# Mutating a nanobody against an ABM domain-containing protein

The target is an ABM domain-containing protein from Gammaproteobacteria.

Target sequence: MNPQIVIALYKPHEGKDADLRALIDQHIPTLRKLELITDRPALLARSRNGTYVEIFEWRESGRAHEHPEVARIWEAMEQVADLPSLDSLEEASRAFPHFQPVR

Starting nanobody, numbered sequentially along the chain: EVQLVESGGGLVQAGDSLRLSCTASGRTSNILGTAWFRQAPGKEREFVSVISYFEGSTDYADSVRGRFSISADSAKNTVYLQMNSLKPEDTAVYYCAVRNGFITPGYLRPELYDHWGQGTQVTVSS

Every structure and outcome here is a computer prediction, and none has been measured.

1. The R99N substitution is predicted to reduce affinity for the target sharply. In the starting design, Arg99 of CDR3 forms a salt bridge with the target's Glu78. Asparagine is shorter and uncharged, and the variant has no reliable modelled pose, so I suspect the bridge is an anchor.

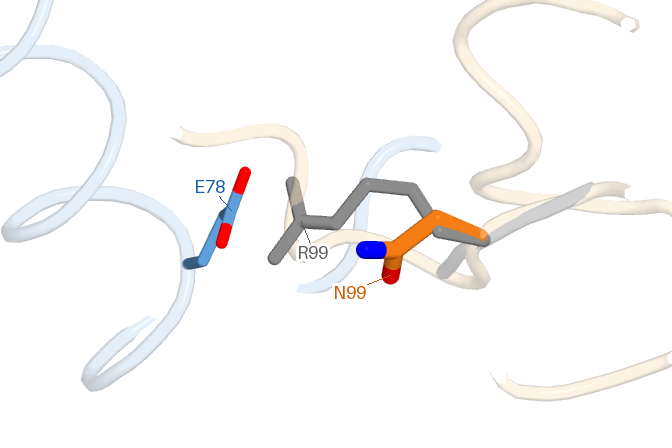
R99N is overlaid on the earlier pose near target Glu78, with the old side chain gray, the new one orange and the target blue. The close-ups each come from a single predicted structure, whose polar contacts are dashed; the text counts only contacts that most of the models share.

2. R99H/T104M renders the binder far less potent in the prediction. Arg99 goes again, while CDR3's Thr104, which only grazes target His65, Trp74 and Glu75, becomes bulkier. The binding geometry is now uncertain. Losing the arginine could be explanation enough, so we cannot judge the methionine.

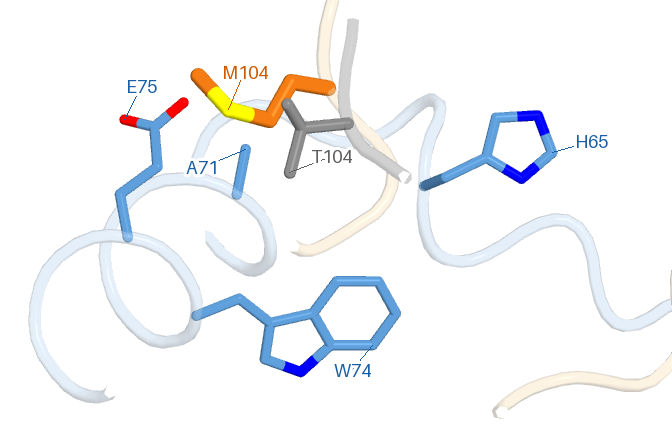
T104M is overlaid on the earlier pose beside target His65, Ala71, Trp74 and Glu75.

3. My guess from the modelling is that L32G/E111S strengthens binding. CDR1 gives up the packing of Leu32 against target Leu83, along with Asn30's hydrogen bonds to that residue. Meanwhile, Glu55 and Ser57 in CDR2 gain hydrogen bonds to the target backbone at Arg63 and Gly62, respectively. Binder position 111 makes no lasting contact before or after. Perhaps the nanobody settles toward CDR2, but neither mutation can take the credit alone. This variant becomes the current lead.

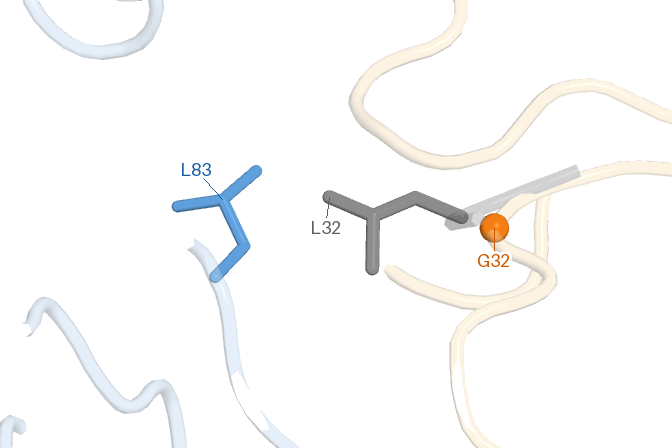
L32G is shown with target Leu83.

4. The F54L/S57T substitutions are predicted to be roughly neutral with respect to affinity. Phe54 of CDR2 sits in a largely hydrophobic pocket formed by target Val6, Ala8, His27, Phe56, Trp58 and Trp74. Leucine keeps contact only with the tryptophans, and the binder's new Thr57 lacks the hydrogen bond to target Gly62. Possibly in compensation, binder Asn30 bonds to target Leu83 again, and binder Ile103 meets target His65. The current lead stays.

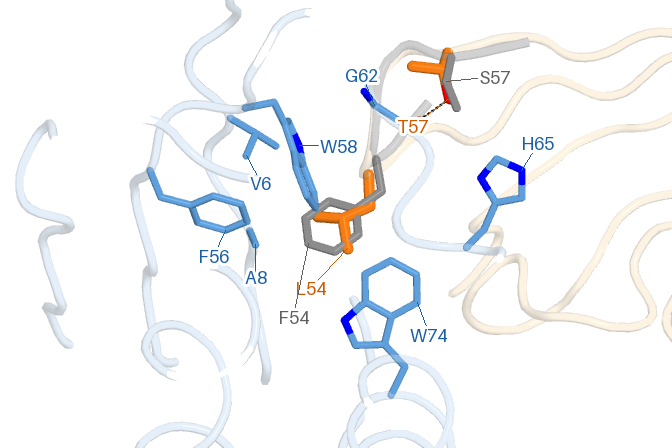
F54L/S57T is shown among target Val6, Ala8, Phe56, Trp58, Gly62, His65 and Trp74.

5. T58Q/D59Y/F102A is expected to render the binder much less potent. Binder Thr58 is peripheral, but its neighbour Asp59 forms a salt bridge with target Arg63, and CDR3's Phe102 lies against target Trp74, Met77, Glu78 and Leu83. With both a charge and an aromatic ring removed, no convincing pose emerges, and we cannot apportion the blame.

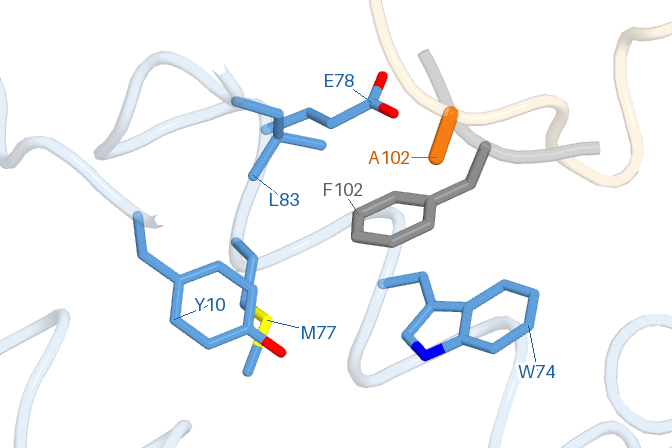
F102A is shown with target Tyr10, Trp74, Met77, Glu78 and Leu83.

6. Going by the prediction, my guess is that R99Y weakens binding greatly. Tyrosine is large and can donate a hydrogen bond, yet this variant too cannot be placed reliably. Asparagine, histidine and tyrosine all lack arginine's combination of reach and full positive charge, which is probably what target Glu78 calls for.

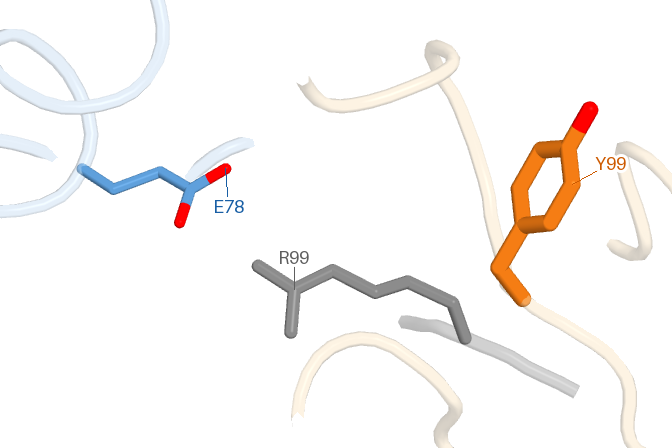
R99Y is shown with target Glu78.

7. The P105I substitution enhances predicted affinity for the target. Pro105 in CDR3 rests against target His65 and Ala71. Isoleucine instead packs against target Glu66 and Pro68 and makes a main-chain hydrogen bond with His65, while binder Thr104 gains a hydrogen bond to target Glu75. Proline constrains the backbone and has no amide hydrogen, so replacing it plausibly frees the loop to pair with the target. The current lead takes on P105I.

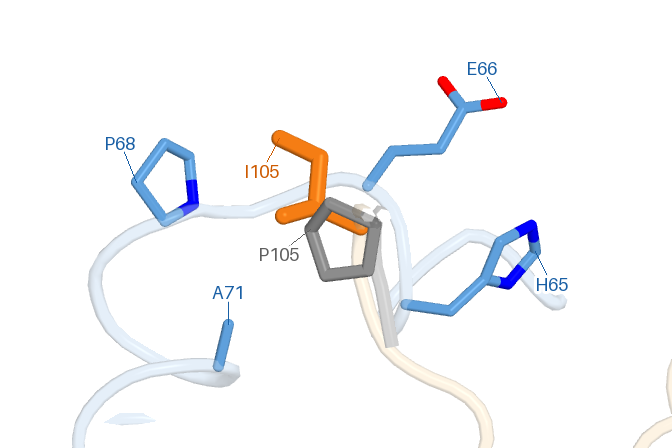
P105I is shown beside target His65, Glu66, Pro68 and Ala71.

8. F102S renders the binder far less potent, as computed. A small polar serine cannot cover the surface around target Trp74, Met77 and Leu83 as the phenyl ring does, and the complex no longer has a dependable arrangement. This time the mutation stands alone, so Phe102 matters in its own right.

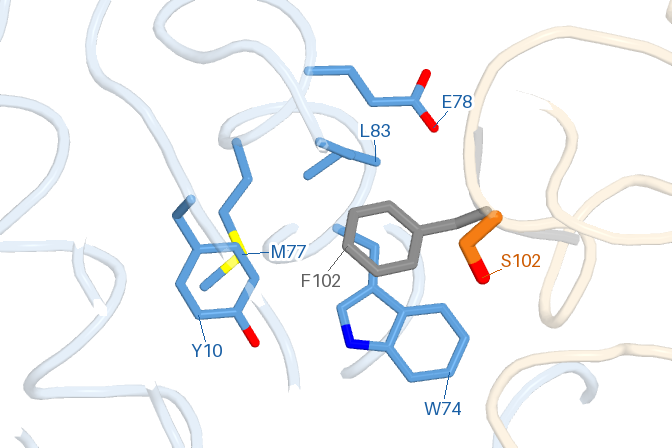
F102S is overlaid on the earlier pose among target Tyr10, Trp74, Met77, Glu78 and Leu83.

9. I expect that G101S weakens binding. Gly101 in CDR3 only brushes target Glu78 and Leu83, whereas serine hydrogen-bonds to Glu78. CDR2 shifts as well, gaining some contacts, but its Glu55 loses hold of target Ala64 and Trp74. A new hydrogen bond may not repay a disturbed fit elsewhere.

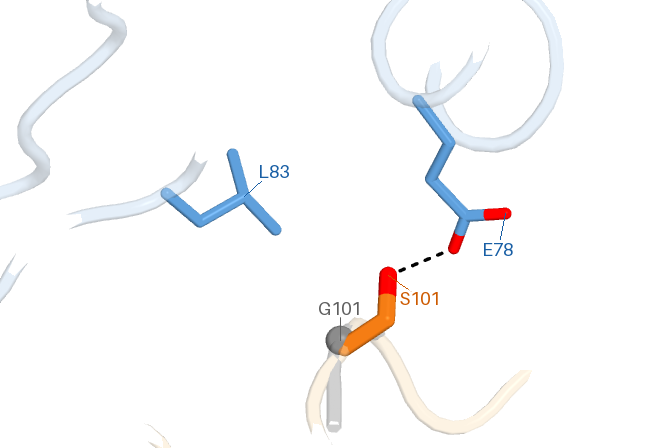
G101S is shown with target Glu78 and Leu83.

10. The N30S/E55A/R109K substitutions reduce predicted affinity. Binder Glu55 nestles against target Trp58, Ala64, His65 and Trp74, hydrogen-bonding to the backbone of Ala64 and His65 and to the histidine side chain. Alanine retains only the Trp58 contact. Binder residues 30 and 109 make little or no contact, so E55A is the likeliest cause, though it is not isolated.

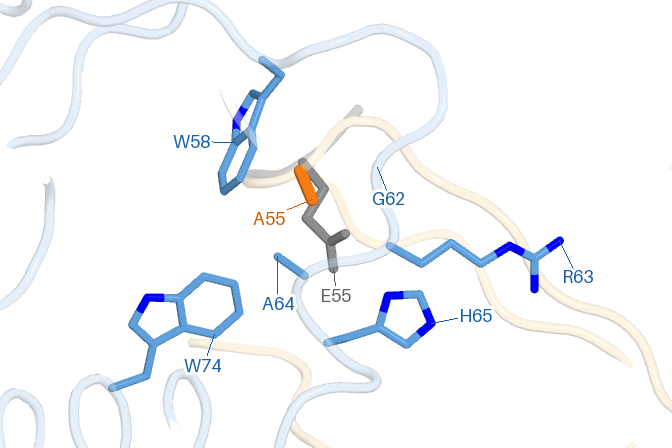
E55A is shown with target Trp58, Gly62, Arg63, Ala64, His65 and Trp74.

11. S57T/G106R/L112Y is predicted to render the binder more potent. Where CDR3's Gly106 makes no stable contact, arginine forms a salt bridge with target Glu75, and binder Tyr107 now leans on target Glu66. Binder position 57 loses its hydrogen bond to target Gly62, and position 112 stays off the interface. The new charge pair is an attractive explanation, but the mutations arrive together, and all three enter the current lead.

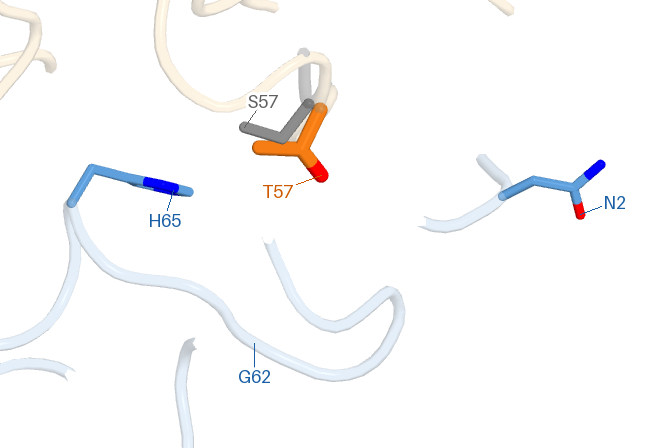
S57T is shown near target Asn2, Gly62 and His65.

12. My guess, based on the computed outcome, is that E55A/G56D/R106T weakens binding. The binder loses both Glu55's hydrogen bonds and Arg106's salt bridge to target Glu75. Its residue 56 merely skims target Met1, whether glycine or aspartate. Either polar loss could account for the decline.

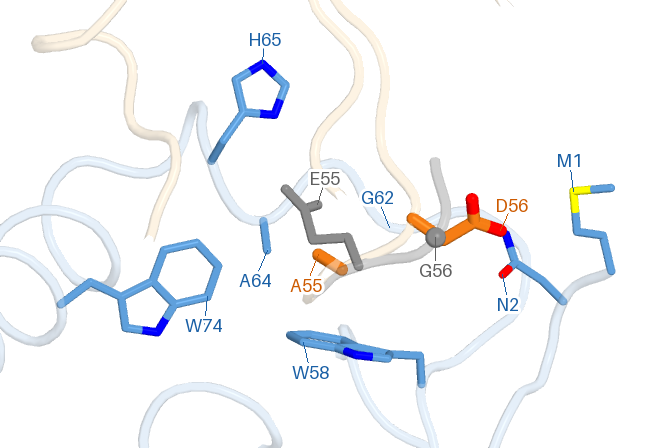
E55A/G56D is shown with target Met1, Trp58, Ala64, His65 and Trp74.

13. The F54Y substitution reduces modelled affinity. Tyrosine keeps most of the pocket contacts and adds a hydrogen bond to target Tyr10, but it no longer packs against target His27, and binder Tyr107 lets go of target Glu66. Fitting a hydroxyl into this greasy pocket may cost more than the bond returns.

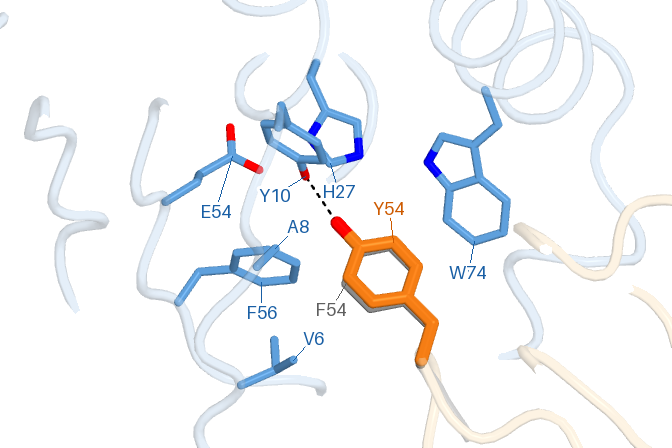
F54Y is shown among target Val6, Ala8, Tyr10, His27, Phe56 and Trp74.

14. F102Q renders the binder much less potent in the prediction. Glutamine preserves the main-chain hydrogen bond to target Glu78 and still touches Trp74 and Leu83, but packing against Met77 and Glu78 disappears. Binder Asp59 and Tyr107 also lose hydrogen bonds. Taken with serine, this suggests that the site needs a broad nonpolar face.

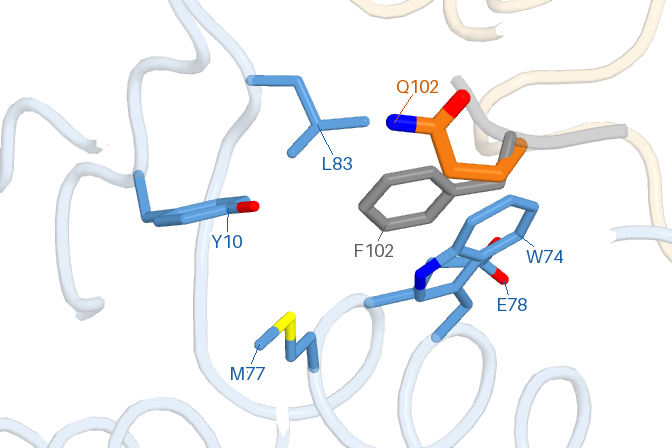
F102Q is shown with target Tyr10, Trp74, Met77, Glu78 and Leu83.

15. I expect that F54W weakens binding severely. The main-chain hydrogen bond to target Trp58 survives, but the pocket packing vanishes, and binder Glu55 loses contact with target Trp74. Leucine appears tolerated, tyrosine does worse and tryptophan far worse, so I infer a hydrophobic pocket with little spare room.

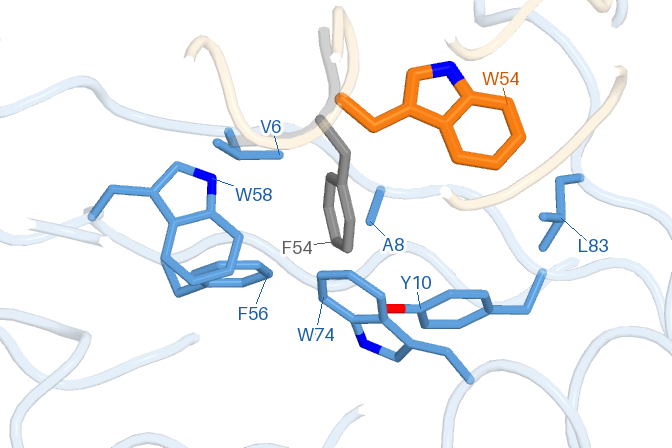
F54W is shown among target Val6, Ala8, Tyr10, Phe56, Trp58, Trp74 and Leu83.

16. The E55A/R106S/Y107R substitutions greatly reduce predicted affinity. The binder again loses Glu55's hydrogen bonds, and its Ser106 offers target Glu75 a hydrogen bond in place of a salt bridge. Binder Arg107 leaves the tyrosine's partners, target His65 and Glu66, to pair with Glu78, while the bridge between binder Asp59 and target Arg63 breaks. The new charge pair apparently cannot offset these losses.

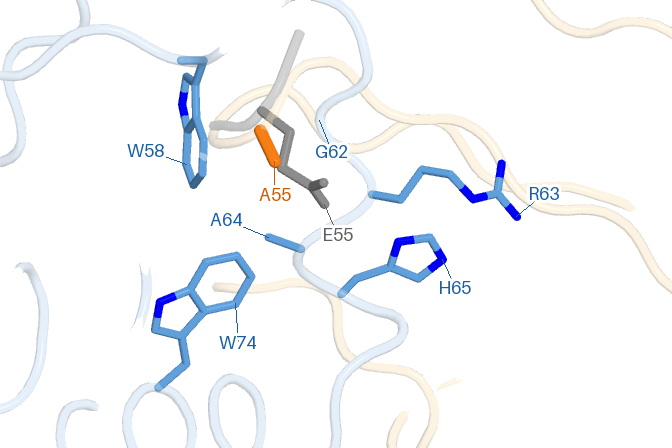
E55A is shown beside target Trp58, Gly62, Arg63, Ala64, His65 and Trp74.

The best design overall is variant 11, which carries L32G/S57T/P105I/G106R/E111S/L112Y. It has a confidently modelled interface and is predicted to bind far better than the starting nanobody.

Final sequence: EVQLVESGGGLVQAGDSLRLSCTASGRTSNIGGTAWFRQAPGKEREFVSVISYFEGTTDYADSVRGRFSISADSAKNTVYLQMNSLKPEDTAVYYCAVRNGFITIRYLRPSYYDHWGQGTQVTVSS

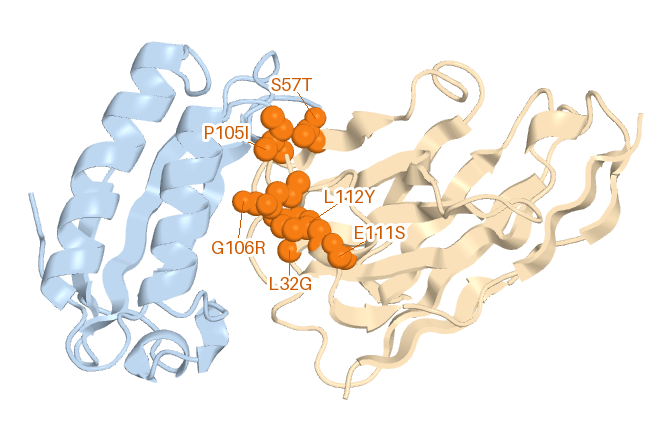
The final complex is shown with the target pale blue, the binder pale orange and the side chains that differ from the start as orange spheres.

So what does this target want? The predictions favor an interface carried by CDR2 and CDR3, with hydrophobic anchors at binder positions 54 and 102. Phenylalanine suits both. At 54 it fills the pocket beside target Trp58 and Trp74, where leucine may also serve, and at 102 it covers target Trp74, Met77 and Leu83.

Around these anchors, the predictions favor complementary polar groups, most clearly binder Arg99 against target Glu78. Mutations made in combination also support the binder's Arg106 against target Glu75, Asp59 against target Arg63, and Glu55 bonded to target Ala64 and His65. At binder position 105, isoleucine is preferred to proline and pairs with the target backbone, while nearby Thr104 and Tyr107 hydrogen-bond to target Glu75 and Glu66, respectively.

The changes to avoid in the binder, on these predictions, are an uncharged residue at 99, a polar one at 102, anything larger than phenylalanine at 54, serine in place of Gly101, and probably alanine at 55.